# Designing a minibinder for a Microbulbifer NTF2 family protein

The target is a nuclear transport factor 2 (NTF2) family protein from Microbulbifer. Its site combines largely hydrophobic helices, strands bearing charged side chains, and nearby loops.

Target sequence: MEALLQRLQQLYSDFMTIEPQSMAAIYAEDVLFRDPVHEMRGLPALQAYFEGISTNLISCEFNFEEIIEKGGRVALWWEMHYRHPRLNGGRSLSLRGNSRLHLDLLSDRVIFHEDYYDLGAMVYERIPLLGSTVRFVKSGLMRGGHNTSGYKNRNEVGVKQ

Starting binder, 90 residues forming two helices: NEELEEAEKILEDLLEEIEDYIEFMEEWFENEKKLFEFALNGGLMTEEEAESKESKFTFLEDIYKEVMEILEGLREEAEGLYEEVQEKLQ

Predicted structure:
Amino acid sequence: MEALLQRLQQLYSDFMTIEPQSMAAIYAEDVLFRDPVHEMRGLPALQAYFEGISTNLISCEFNFEEIIEKGGRVALWWEMHYRHPRLNGGRSLSLRGNSRLHLDLLSDRVIFHEDYYDLGAMVYERIPLLGSTVRFVKSGLMRGGHNTSGYKNRNEVGVKQ
Amino acid sequence: NEELEEAEKILEDLLEEIEDYIEFMEEWFENEKKLFEFALNGGLMTEEEAESKESKFTFLEDIYKEVMEILEGLREEAEGLYEEVQEKLQ
Repeated sequence: MEALLQRLQQLYSDFMTIEPQSMAAIYAEDVLFRDPVHEMRGLPALQAYFEGISTNLISCEFNFEEIIEKGGRVALWWEMHYRHPRLNGGRSLSLRGNSRLHLDLLSDRVIFHEDYYDLGAMVYERIPLLGSTVRFVKSGLMRGGHNTSGYKNRNEVGVKQ
Repeated sequence: NEELEEAEKILEDLLEEIEDYIEFMEEWFENEKKLFEFALNGGLMTEEEAESKESKFTFLEDIYKEVMEILEGLREEAEGLYEEVQEKLQ
């Protein structure tokens, strides 16, 4: 069990170069994987998922913070640092999350893996910044077109959906 | 003037970031569709797991559509502002 958790941490340390054999040594053939937007059954599906992630990333590194284990149940806290050519200009992004694992004592394998993370932080976080930039430019152009003295009107600085 | 040239640069960088994000979202959703269909052929899921899988994919599709609508709207607005700045710089 301790050795299994060490293999799991090592797999994620080498996430960009994961080998199918390494996953088979950690996950059961019929593993159930969940996260905020996925439900998958079986090691082949999980392998395809991990390969898809690593293929599109420049880099991906996991830092494990805290691990609690009792009776084959594991709670694991982590921070992921990743880079994608189309996100944040290719600069590093980070995501904090945790995992719930069920270990099978007889097979010494993970049979259930559920990830928890802030999906909004992942998908929506940059959108308000883009909207604010549009409003900033629009506000600047309106001031140039209006020679108004001394006050601000909130309706002049905003773009609304 | 210098303010218009600064606005032009800001809008150019903004449009590039929006386009990159749109392309990322399109690639992401296309890969998620393939993954969803791949796993359906696995055959080992319980009825409850299959229902959860379909529900989560619907949720993912809704997220994709919402984000794309927002990004496409921002692109259109930024393009309009960019054209305005270009005209004023003439």

Every structure and outcome here reflects a computer prediction of the interface, and none was measured. Each step edits the binder's running best, and residues belong to the binder unless identified as the target's.

## The first helix and the target's strands

Problem 1. I18 rests against target L130. Y21 touches target L87 and R126 and hydrogen-bonds to the backbone of target V123. What does I18G/Y21W do?

Solution. The variant is predicted to bind far more weakly, and no reliable placement emerges. Glycine may loosen the helix, and tryptophan lacks tyrosine's hydroxyl, but their effects cannot be separated.

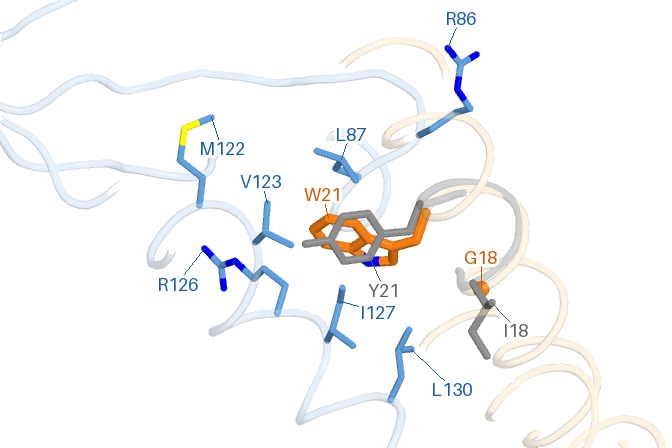
I18G/Y21W near target V123, R126 and L130, with old side chains gray, new ones orange and target residues blue. These views use one predicted model apiece and draw its polar contacts as dashes; the text counts only contacts that most of the models share.

Problem 2. N31 grazes target N56, while L35 sits against target M40 and Y49. How does N31M/L35F fare?

Solution. It is computed to be strongly unfavorable, leaving the binder's position uncertain. The rigid ring may not fit where leucine does, though either edit could be responsible.

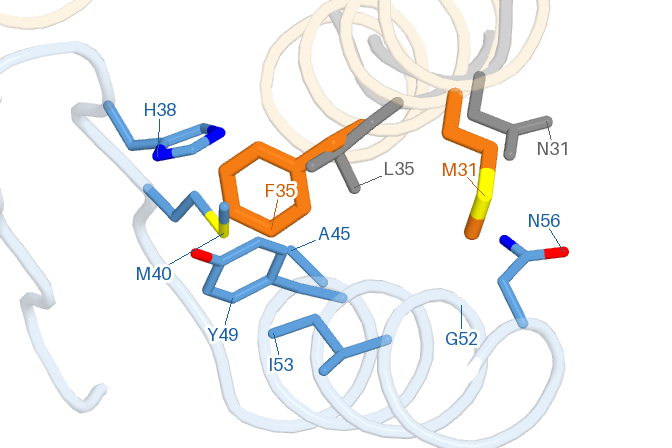
N31M/L35F laid onto the earlier pose, near target M40, Y49 and N56.

Problem 3. Y21 bridges target L87, R126 and the V123 backbone. What happens with Y21I alone?

Solution. Predicted binding is much weaker, so the starting design remains the running best. No dependable contacts can be read, but isoleucine probably lacks the necessary reach, and its side chain cannot hydrogen-bond.

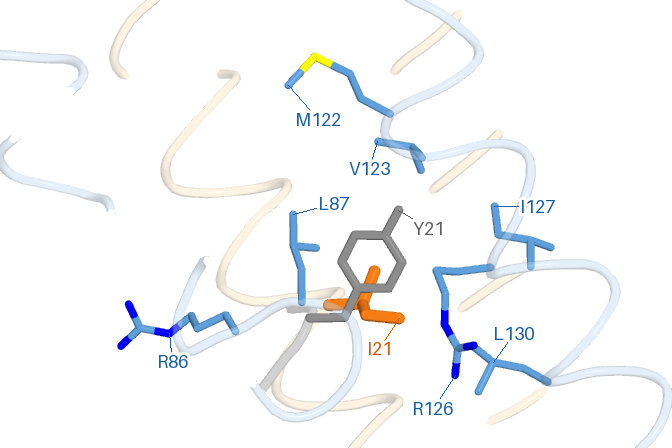
Y21I beside target L87, V123 and R126.

Problem 4. A7 only brushes target V137. K56 lies against target V37 and H38, hydrogen-bonds to the target backbone at D35 and H38, and forms a salt bridge with target E39. What follows from A7Y/K56R?

Solution. This design is predicted to bind more tightly and becomes the running best. Y7 spreads over target F136, V137, G140 and L141. R56 keeps the salt bridge and the bond to target D35, loses the bond to target H38, and meets target R34 despite their like charges. I10 and I18 lose contacts. Covering more hydrophobic surface with tyrosine plausibly helps, but neither edit is tested alone.

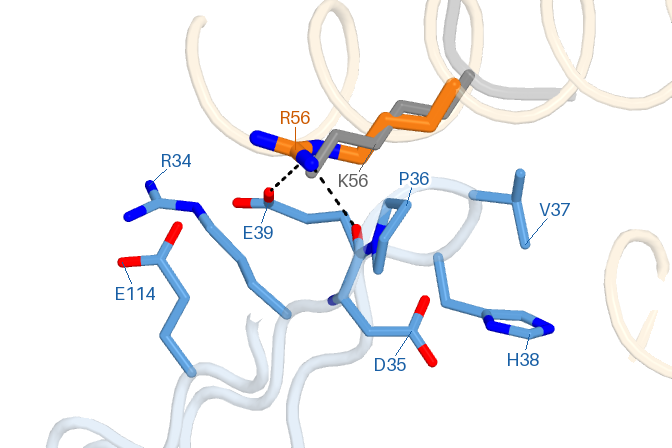
K56R among target R34, D35, V37, H38 and E39.

## The hydrophobic middle of the site

Problem 5. Y21 now lies against target R126, I127 and L130, still bonded to the target's V123 backbone. How does Y21I fare in this setting?

Solution. It is again computed to be highly unfavorable, with no trustworthy bound arrangement. The ring, its hydrogen bond or both seem to matter here as well.

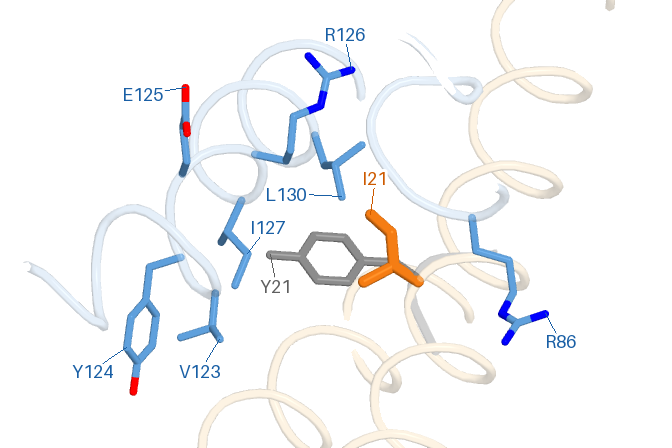
Y21I laid onto the earlier pose, near target V123, R126, I127 and L130.

Problem 6. L35 touches target M40, A48 and Y49, and I63 touches target L119 and Y124. What does L35F/I63F do?

Solution. The pair is predicted to bind far more weakly. The binder shifts: F35 lands on target A75, W77, N98 and Y116, F63 meets target G120 and Y124, and Y21 loses its backbone hydrogen bond. The shift suggests that the original fit accommodates the added bulk poorly.

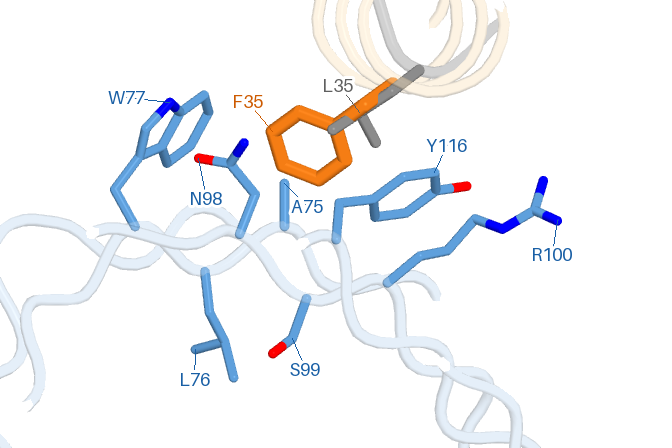
L35F near target A75, W77, N98 and Y116, with the old binder laid onto the new pose.

Problem 7. Y21 bonds to the target's V123 backbone, and I63 leans on target L119 and Y124. What comes of Y21I/I63F?

Solution. The computed effect is strongly unfavorable. I21 makes only glancing contacts, while F63 rests on target L119 and G120. Given step 5, losing the tyrosine could be explanation enough.

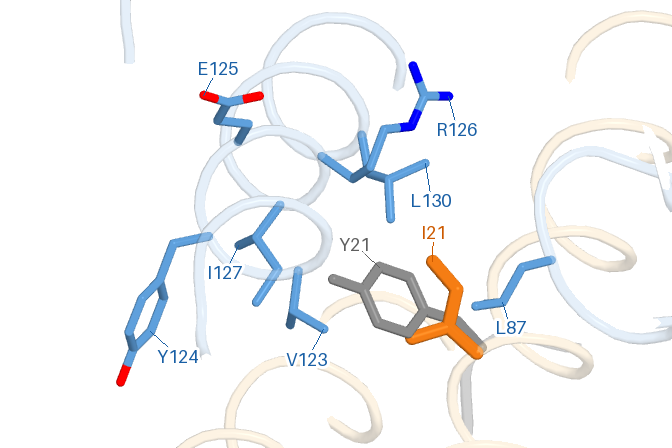
Y21I near target L87, V123, R126 and L130.

Problem 8. M45, in the binder's loop, touches target M40 and R41, while Y21 covers target R126, I127 and L130. How does Y21I/M45L compare?

Solution. It is predicted to bind much more weakly. I21 and L45 scarcely reach the target, and E66 loses its hydrogen bond to target Y124. Y21I probably dominates, obscuring any effect of M45L.

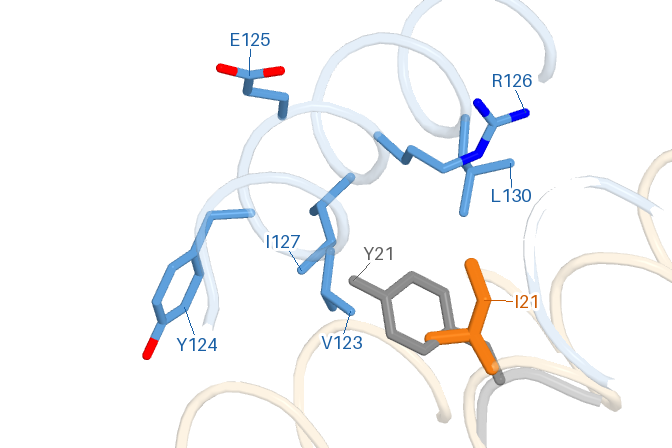
Y21I beside target V123, R126, I127 and L130.

Problem 9. N31 skims target N56, and E66 both lies against and hydrogen-bonds to target Y124. What does N31M/E66D bring?

Solution. Predicted binding weakens sharply. M31 reaches target G52, D66 keeps the hydrogen bond but loses the packing, and L35 and M45 leave target M40. Aspartate may be too short, or methionine may displace the binder. N31M also appears in step 2, but never alone.

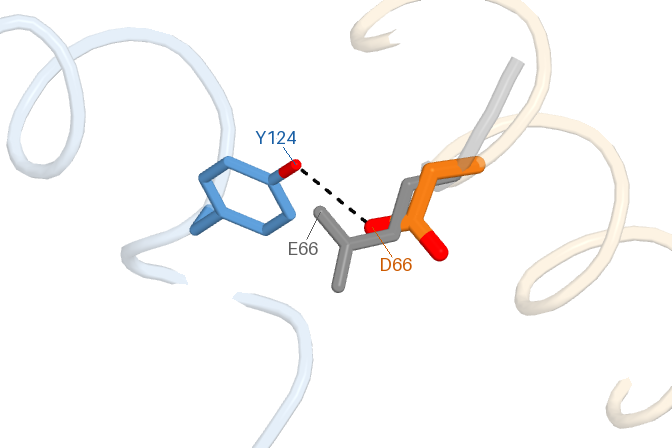
E66D next to target Y124.

## The flanking helix and strands

Problem 10. N1 has no lasting target contact. E77 touches target V134 and forms a salt bridge with target K138. What is the effect of N1S/E77Y?

Solution. It is computed to be unfavorable. S1 stays free, while Y77 touches both target residues and hydrogen-bonds to the lysine. Giving up the charge pair is the likelier cause, although the edits are not separated.

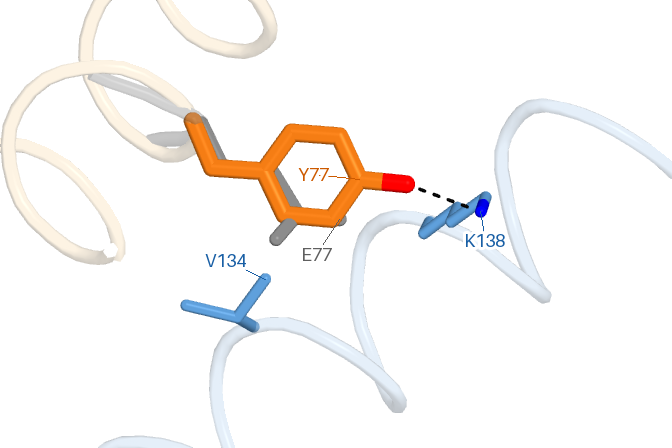
E77Y with target V134 and K138.

Problem 11. I63 sits on target L119 and Y124. What does I63F do by itself?

Solution. Predicted binding is about the same, and the edit is not kept. F63 touches target L119, G120 and V123 but leaves target Y124, so gains and losses may cancel. This points toward L35F and Y21I as the main liabilities in steps 6 and 7.

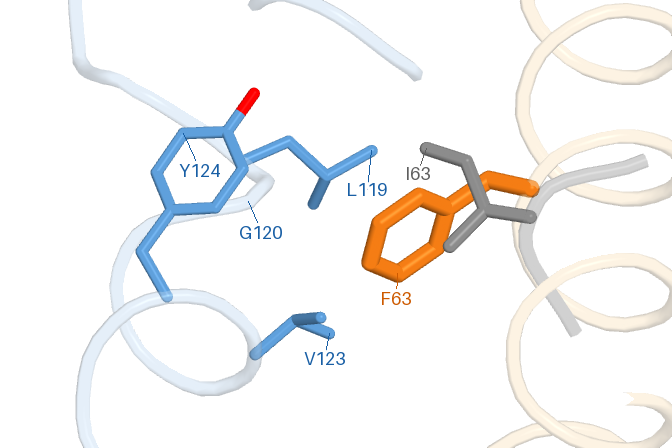
I63F among target L119, G120, V123 and Y124.

Problem 12. K53 rests against target E39. How does K53A fare?

Solution. The edit is computed to be favorable and joins A7Y/K56R in the running best. A53 still touches target E39, so the contacts do not explain the gain. The lysine forms no salt bridge there, and a small, helix-favoring alanine may provide the contact without immobilizing a long side chain.

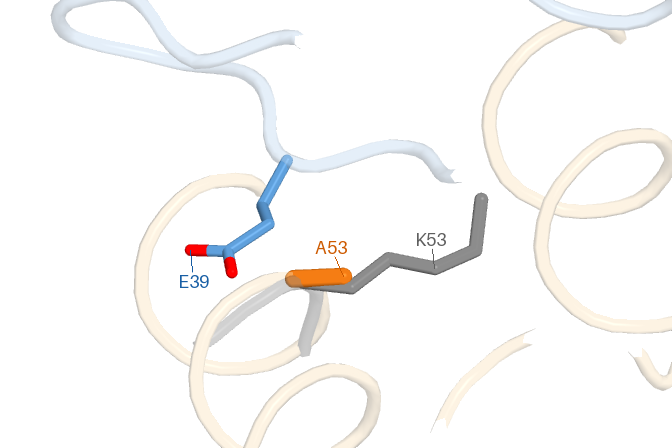
K53A beside target E39.

Problem 13. L60 lies against target V37. What happens with L60E?

Solution. The variant is predicted to bind far more weakly. E60 still meets target V37, but Y21, E49 and S52 lose packing elsewhere. Pressing a carboxylate against valine probably strips away water without supplying a polar partner.

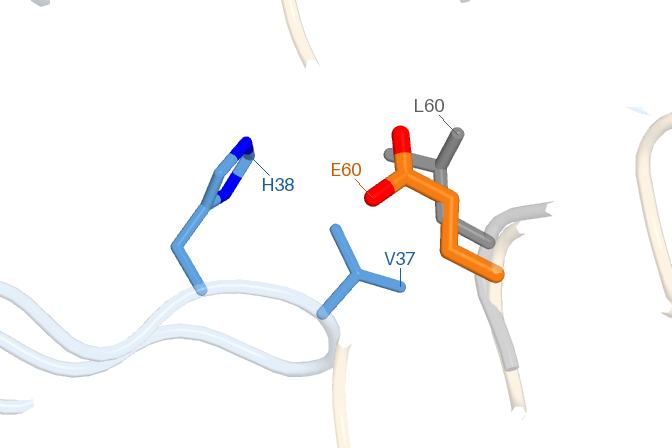
L60E near target V37 and H38.

Problem 14. L14 touches target L130, T133 and V134, while K88 just reaches target L141. What does L14I/K88N do?

Solution. It is computed to be roughly neutral, and the running best stands. I14 keeps target L130 and T133 but loses V134, and N88 has no stable contact. A similar hydrophobic side chain apparently serves at position 14.

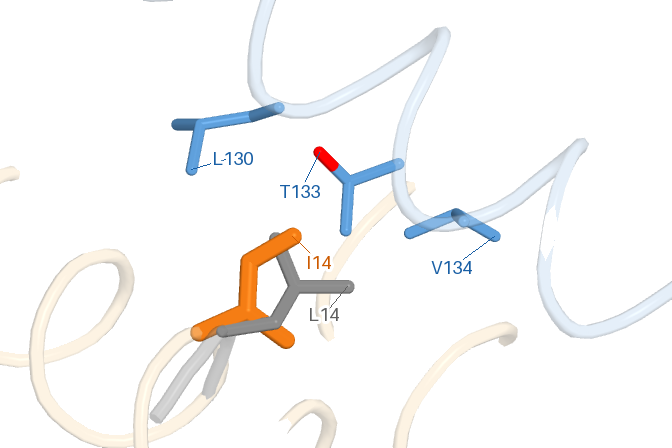
L14I against target L130, T133 and V134.

## The central helices and the loop at the rim

Problem 15. With A53 in place, L35 still touches target M40, A48 and Y49, and I63 touches target L119 and Y124. How does L35F/I63F fare now?

Solution. It is predicted to bind more weakly, though the drop is smaller than in step 6. F35 keeps target A48 and Y49 but loses M40, and F38 leaves target P44. F63 adds target G120 and V123. Since I63F alone is neutral in step 11, a poor fit at position 35 is the likelier cause.

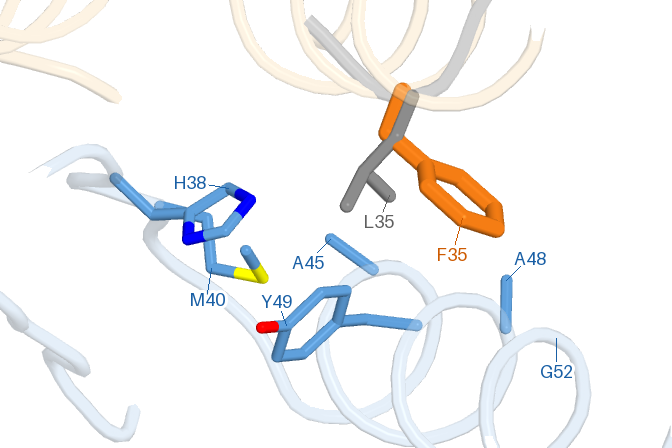
L35F near target M40, A48 and Y49.

Problem 16. E23 makes only light contact with target R86. What follows from E23A?

Solution. Predicted binding is essentially unchanged, and the edit is left behind. A23 rests on target R86, whose salt bridge passes from binder E27 to D20. Neighboring acidic residues seem able to stand in for one another.

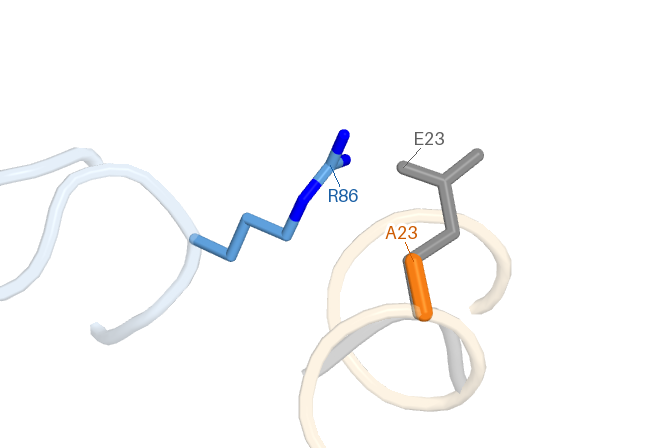
E23A next to target R86.

Problem 17. E19 has no persistent contact with the target. What does E19N do?

Solution. The edit is computed to be about neutral and is not adopted. N19 also stays clear of the target, which probably explains the tolerance, although Y21 loses touch with target I127.

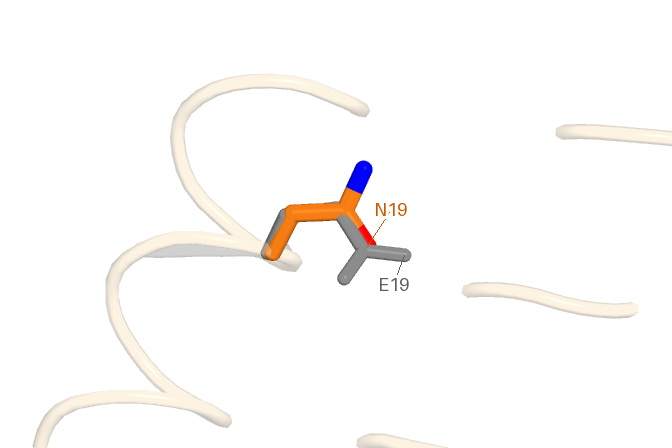
E19N, with no target residue near enough to be drawn.

## What this target wants from a binder

The overall best design carries A7Y/K53A/K56R. It is predicted to bind far more tightly than the start, and its interface is modelled with confidence.

Final sequence: NEELEEYEKILEDLLEEIEDYIEFMEEWFENEKKLFEFALNGGLMTEEEAESAESRFTFLEDIYKEVMEILEGLREEAEGLYEEVQEKLQ

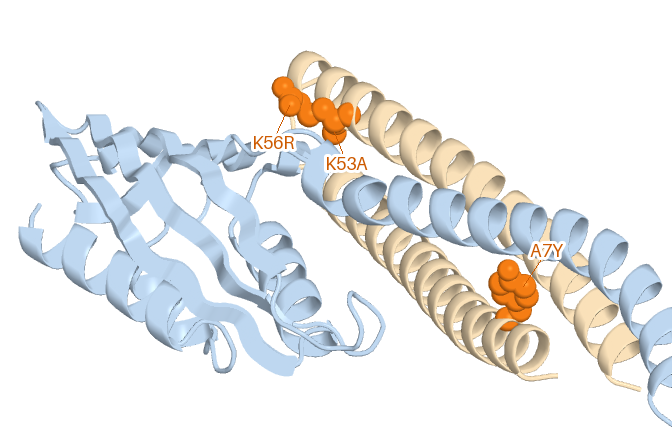
The final complex, with the target pale blue, the binder pale orange and the A7Y/K53A/K56R side chains as orange spheres.

The predictions most clearly favor keeping tyrosine at position 21, where it covers target R126, I127 and L130 and hydrogen-bonds to the target's V123 backbone. They also favor leucine at 60 against target V37 and, less directly, leucine at 35 against target M40, A48 and Y49.

Along the target helix from L130 to L141, the favored design offers Y7, an aliphatic residue at 14, and E77 paired with target K138. Beside target E39, it places a small A53 and a salt-bridging R56, with Y7 and R56 supported only as a pair. Position 63 accepts isoleucine or phenylalanine, and positions 19 and 23 tolerate losing their charge.

The predictions argue against isoleucine at 21 and glutamate at 60. From combined edits, they also cast doubt on phenylalanine at 35, tyrosine at 77, I18G/Y21W and N31M/E66D.